# Shaping a minibinder for a DUF2513 protein

A helix-borne isoleucine, touched by three binder side chains at once, marks the site studied here on the DUF2513 domain-containing protein from Bacilli. The binder is a 68-residue miniprotein. All structures and outcomes are computed rather than measured, with each replacement's effect inferred from how a structure prediction model rates the interface.

Target sequence: MITIGESFELFLETLKHSNPNVLTLSDELIEYYLLEGFAIEAPAYLSKFTLDRLSNEGIIDKEILGESKRLQSVYFLIDQMKVWDSPSIKKSSEWKEVFSLSDKICELVHKKWTDEEIEYLKTL

Starting binder: MFLERFEAVAGVLSPSERREARRYLRRYDQALERLERAGDADAYDTHYRLAKRKFDARFPAAGLFAND

Modelled complex:
Amino acid sequence: MITIGESFELFLETLKHSNPNVLTLSDELIEYYLLEGFAIEAPAYLSKFTLDRLSNEGIIDKEILGESKRLQSVYFLIDQMKVWDSPSIKKSSEWKEVFSLSDKICELVHKKWTDEEIEYLKTL
Amino acid sequence: MFLERFEAVAGVLSPSERREARRYLRRYDQALERLERAGDADAYDTHYRLAKRKFDARFPAAGLFAND
Repeated sequence: MITIGESFELFLETLKHSNPNVLTLSDELIEYYLLEGFAIEAPAYLSKFTLDRLSNEGIIDKEILGESKRLQSVYFLIDQMKVWDSPSIKKSSEWKEVFSLSDKICELVHKKWTDEEIEYLKTL
Repeated sequence: MFLERFEAVAGVLSPSERREARRYLRRYDQALERLERAGDADAYDTHYRLAKRKFDARFPAAGLFAND
């Protein structure tokens, strides 16, 4: 069973694993959060179906939707490139865009919802 | 489930490689299960193909999806 709240929680987890703060971690953890986290999560939890569902329910607005669609597009661009090692992750302009988009999307979500509201939305 | 298929060939990998491979496949299986429950057929098909390609690239000695 997947609810709208579970979809929102997974959307947020995907953004957490692609947050620019990940770059402050050891190379092992950077690879763990990006290669096992974001790489698996983005095509699943930022899908058109999921994003449209969250938008139709009013959980994300047009700006969050647009930035999230762009993040998924950048994911598929990076997927076809040889930039999935720690040095490339730290230097690639495409990865910099991933981190920037993830940070911006999180900012927009927290402008729309308080922390308490976010936790409530995950229960739906 | 990809994880169940892996157990048939797990012996070709070292113990640490087996732990890592199982962790990868468990995450792929979870995502596919969630996409199936959501009814997101397009993302399911896309993720299914991505998971097989990425796993074989990461763990080529297992050859898990070589004949797919």

That isoleucine, target I40, initially meets binder R27, Y28 and H47. The site also offers acidic E6, E36 and D79, and hydrophobic surfaces at P43, A44, F49 and F76. The binder engages it through helices 2 and 3 and their connecting loop. Each round modifies the parent sequence, meaning the best design so far, and is compared with it.

## Round 1

What does R37L do in binder helix 2?

Predicted binding is greatly reduced. R37 forms a salt bridge with target E6 and rests against target M1 and I2, whereas the variant cannot be placed reliably. Losing the charge pair may contribute.

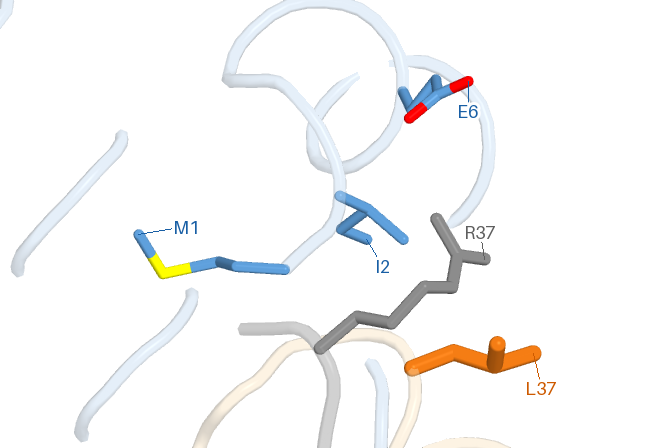
R37L beside target M1, I2 and E6, with the old side chain gray, the new one orange and target residues blue. Only one of the repeated predictions is pictured each time, with dashes for its possible hydrogen bonds; the discussion ignores those that don't recur across predictions.

## Round 2

How does R37K+L50P fare?

The pair reduces predicted binding and leaves the pose uncertain. Lysine keeps the positive charge but shortens its reach toward target E6. Proline replaces a leucine touching target P43 and F76, and may distort helix 3. Either replacement could be responsible.

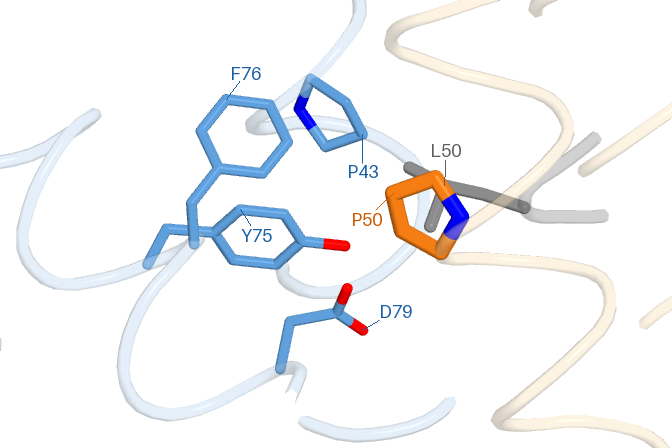
L50P near target P43, Y75, F76 and D79.

## Round 3

What follows from D40N in the binder's loop?

Predicted binding is sharply reduced. D40 hydrogen-bonds to target S47 and lies against target F49; with asparagine, no dependable arrangement emerges. Since the two side chains are similar in size, the carboxylate itself probably matters.

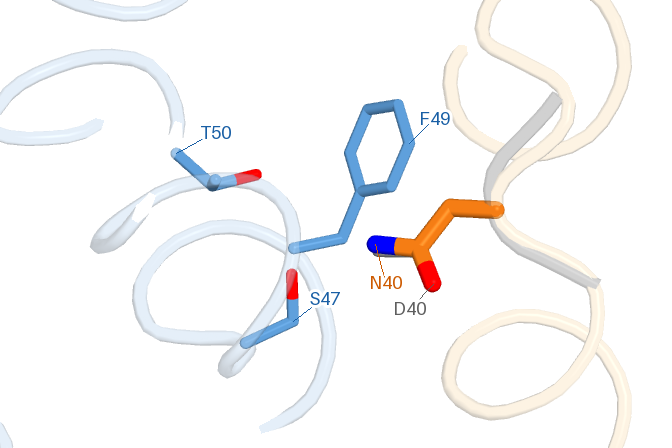
D40N overlaid on the parent's pose, near target S47, F49 and T50.

## Round 4

What happens with D40Y+R53K?

There is a large reduction in predicted binding, and the variant's placement is unresolved. Tyrosine puts a bulky ring where aspartate bonds to target S47, while lysine shortens the helix 3 side chain paired with target D79. Round 3 suggests that losing D40 could suffice, though the effects are not separated.

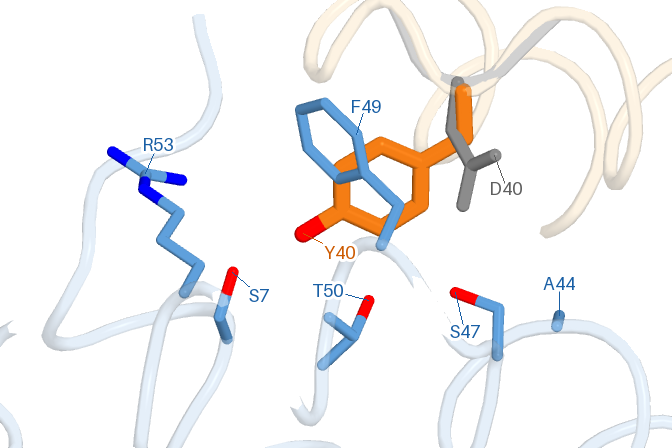
D40Y superimposed on the parent's pose, with target residues including S47, F49 and T50.

## Round 5

How does helix 2 respond to Y24A+R27L?

Predicted binding is strongly reduced. In the parent sequence both residues touch target E36, and R27 also hydrogen-bonds to its backbone and contacts target I40. The variant has no trustworthy pose, perhaps because it gives up an aromatic surface and a positive hydrogen-bond donor beside an acidic residue.

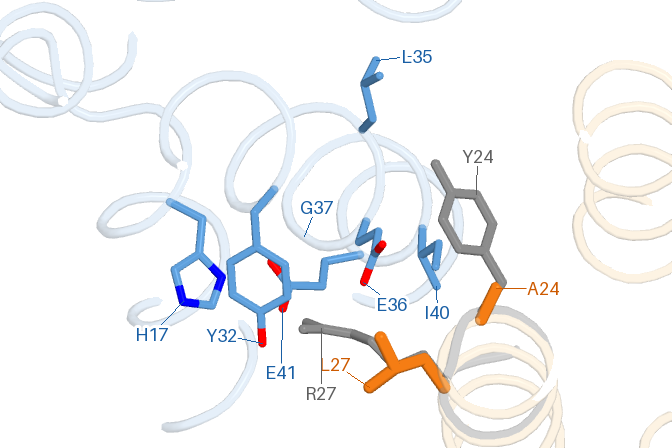
Y24A+R27L laid over the parent's pose, around target Y32, E36 and I40.

## Round 6

What is the effect of R27K+Y28W?

Predicted binding is greatly improved, and this becomes the parent sequence. K27 keeps arginine's contacts with target E36 and I40, but hydrogen-bonds to target Y32 instead of the E36 backbone. W28, like the tyrosine, lies against target I40, and its larger ring may cover that hydrophobic side chain better. Elsewhere, binder L50 loses contact with target F76. Neither replacement can be credited alone.

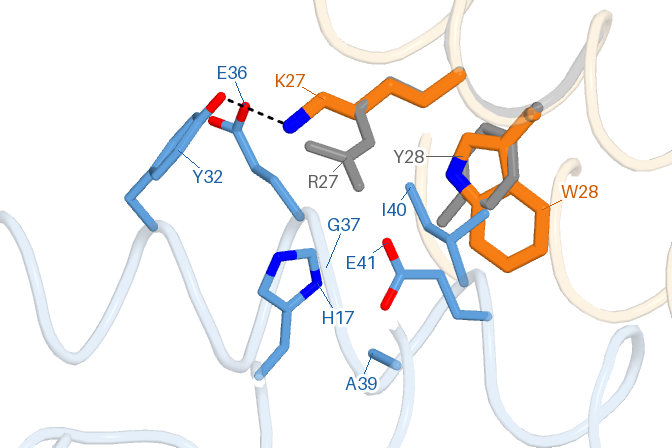
R27K+Y28W with nearby target residues including Y32, E36 and I40.

## Round 7

What comes of R37Q+A38S, at the end of helix 2?

The pair greatly reduces predicted binding, leaving no reliable pose. Glutamine cannot reproduce the salt bridge to target E6, and serine adds polarity where alanine touches target I2. The charge explanation fits round 1, although both replacements may contribute.

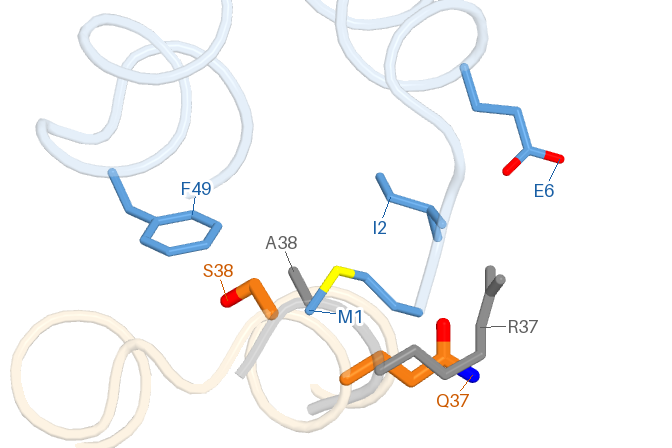
R37Q+A38S beside target M1, I2, E6 and F49.

## Round 8

How does L50I+R58Y play out in helix 3?

Predicted binding is much reduced. L50 sits against target P43 and R58 forms a salt bridge with target E36, but the variant's contacts cannot be assigned. Tyrosine removes the charge, and isoleucine branches closer to the backbone; either might upset the fit.

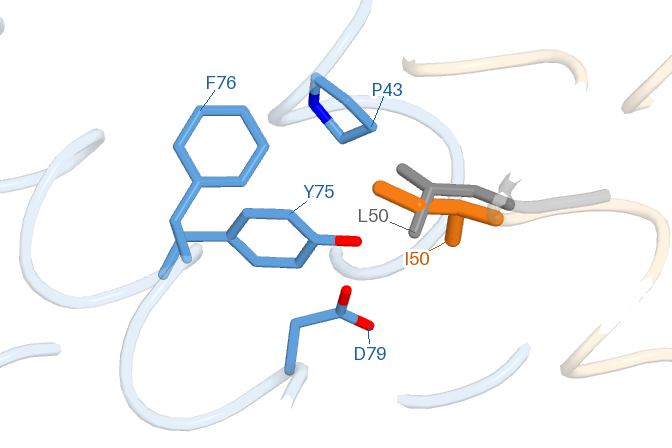
L50I facing target P43, Y75, F76 and D79.

## Round 9

What does K54H change in the same helix?

It strongly reduces predicted binding. Lysine's salt bridge to target D79 becomes a hydrogen bond, and histidine gains contact with target W84. Histidine is mostly uncharged at neutral pH, so the added packing apparently cannot make up for the charge pair.

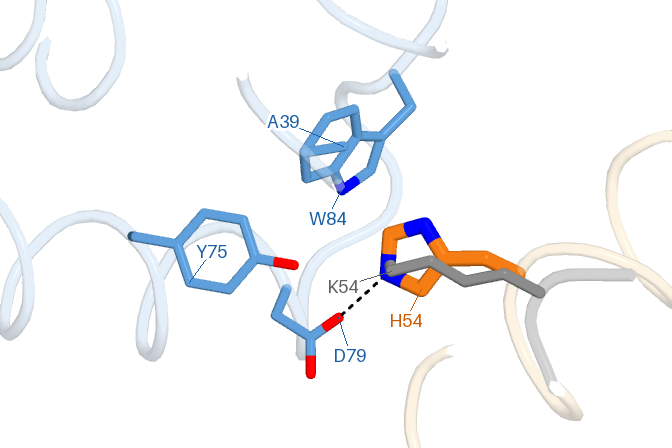
K54H among target A39, Y75, D79 and W84.

## Round 10

Where does R34V+D40F lead?

Predicted binding is greatly reduced. In helix 2, V34 still touches target L10 and Y45 and adds I2, but loses arginine's salt bridge to target E6 and hydrogen bond to Y45. F40 retains contact with target F49 without the bond to S47. Binder R37 and L50 gain packing, while H47 loses a hydrogen bond to the target I40 backbone. Hydrophobic contact seems a poor substitute for the polar interactions at these two positions.

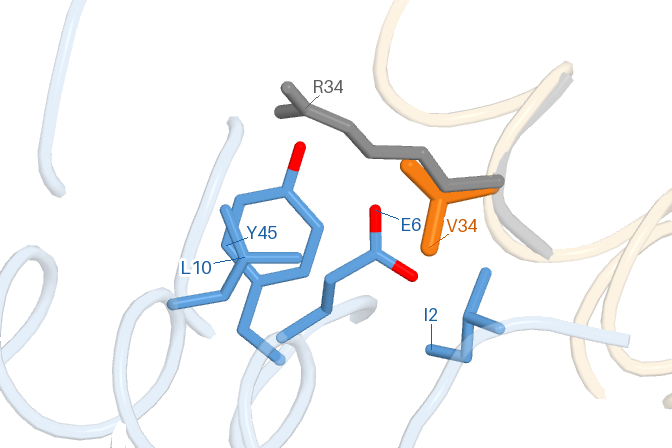
R34V next to target I2, E6, L10 and Y45.

## Round 11

What results from W28F+L35Q in helix 2?

A large reduction in predicted binding follows. F28 and Q35 still touch target I40 and A44, respectively, but the ring is smaller and glutamine brings polarity to a nonpolar contact, which may loosen the fit. Binder K27 and H47 also lose their hydrogen bonds to the target, and H47 leaves target P43. The cause is not isolated.

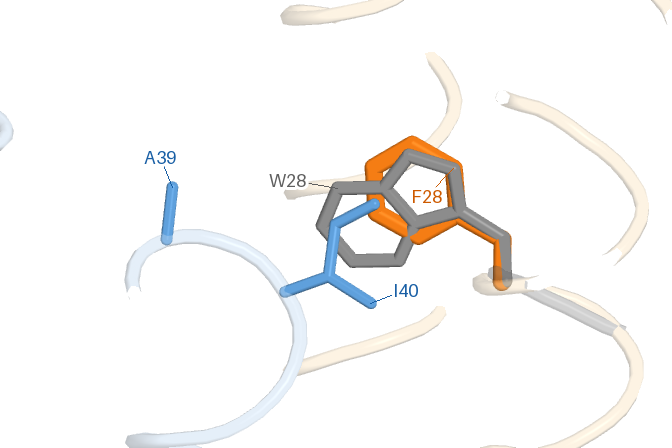
W28F beside target A39 and I40.

## Round 12

How does L50F fare alone?

Predicted binding is sharply reduced. Leucine fits against target P43, whereas the phenylalanine variant has no convincing placement. Both are hydrophobic, so size or shape is the likely difficulty.

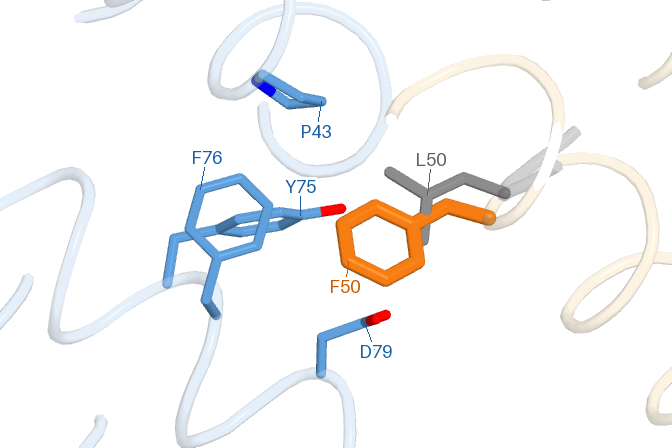
L50F near target P43, Y75, F76 and D79.

## Round 13

What about the combination L35V+L50F?

Predicted binding is again greatly reduced. V35 keeps contact with target A44, while F50 trades target P43 for Y75, F76 and D79. Binder H47 loses contact with target P43 and A44, along with its backbone bond to I40. The ring may displace helix 3, although valine's share is unknown.

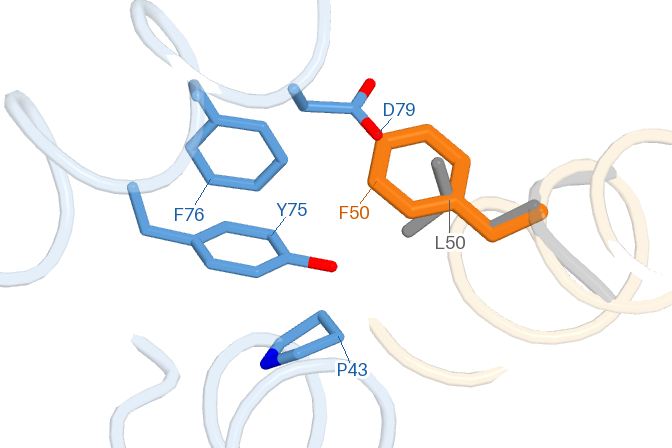
L50F in the double variant, with target P43, Y75, F76 and D79.

## Round 14

What does Q30E do in helix 2?

Predicted binding is essentially unchanged, and the parent sequence stays. Neither side chain makes a lasting contact with the target, which probably explains the tolerance. The hydrogen bond from binder K27 to target Y32 disappears, suggesting that it is dispensable.

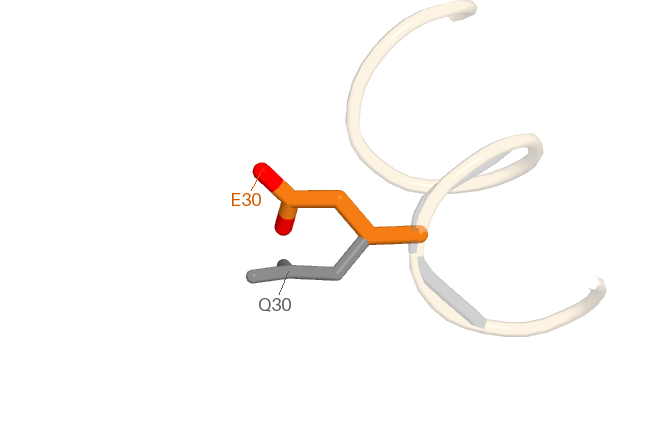
Q30E, with no target residue near enough to draw.

## Round 15

What is the result of A31N+H47F?

The pair strongly reduces predicted binding, and the pose becomes uncertain. A31 in helix 2 only grazes target I40, A44 and Y45. H47 in helix 3 contacts target I40, P43 and A44 and bonds to the I40 backbone. Both replacements add bulk facing the same patch, so crowding is plausible.

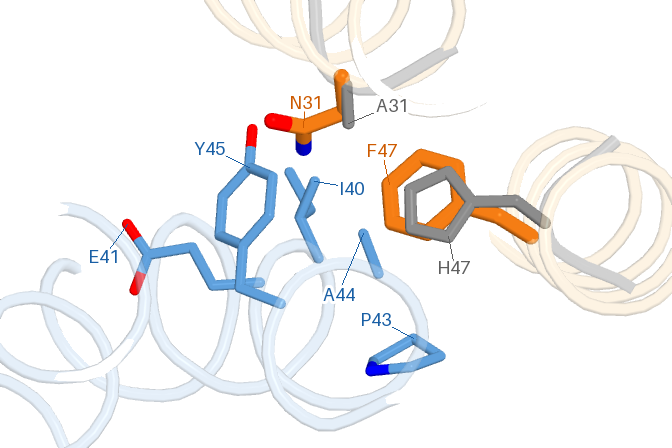
A31N+H47F overlaid on the parent's pose, near target I40, P43, A44 and Y45.

## Round 16

How does H47T fare?

Predicted binding is greatly improved, and the replacement is kept. Threonine only brushes target P43 and A44, giving up histidine's packing and its hydrogen bond to the target I40 backbone. The contacts do not explain the gain. A smaller residue might let the helices settle more comfortably, which would also fit round 15.

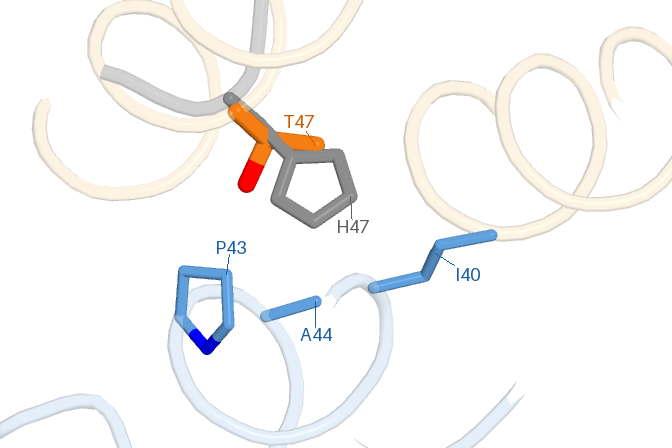
H47T beside target I40, P43 and A44.

## What this target wants from a binder

The best design carries R27K+Y28W+H47T. Its modelled interface is confident, and predicted binding is greatly improved over the start.

Final binder: MFLERFEAVAGVLSPSERREARRYLRKWDQALERLERAGDADAYDTTYRLAKRKFDARFPAAGLFAND

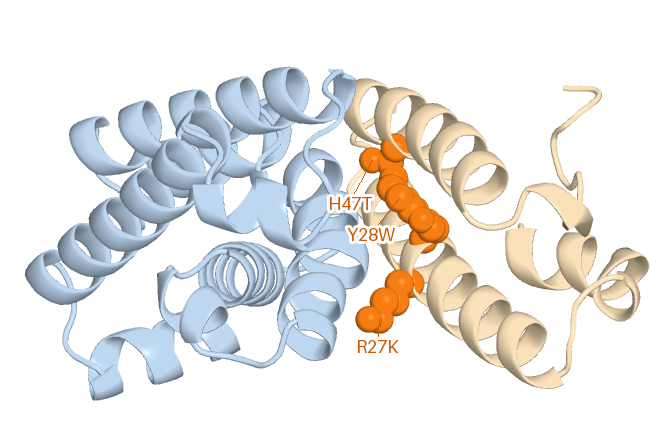
The final complex, with the target pale blue, the binder pale orange and the side chains of R27K+Y28W+H47T as orange spheres.

The predictions favor positive binder side chains opposite the target's acids: R34 and R37 for E6, R23 and R58 for E36, and R53 and K54 for D79. Single replacements support this most directly at positions 37 and 54. In the binder's loop, they favor aspartate at 40, bonded to target S47.

Around target I40, the favored binder offers Y24 and the K27 and W28 pair. It keeps leucines at 35 and 50 against target A44 and P43, and a small threonine at 47. Binder position 30 tolerates either glutamine or glutamate.

The predictions argue against neutralizing binder positions 37, 40 or 54, putting phenylalanine at 50, or enlarging 31 and 47 together. They appear to reward matched charge and suitable size more than additional contacts.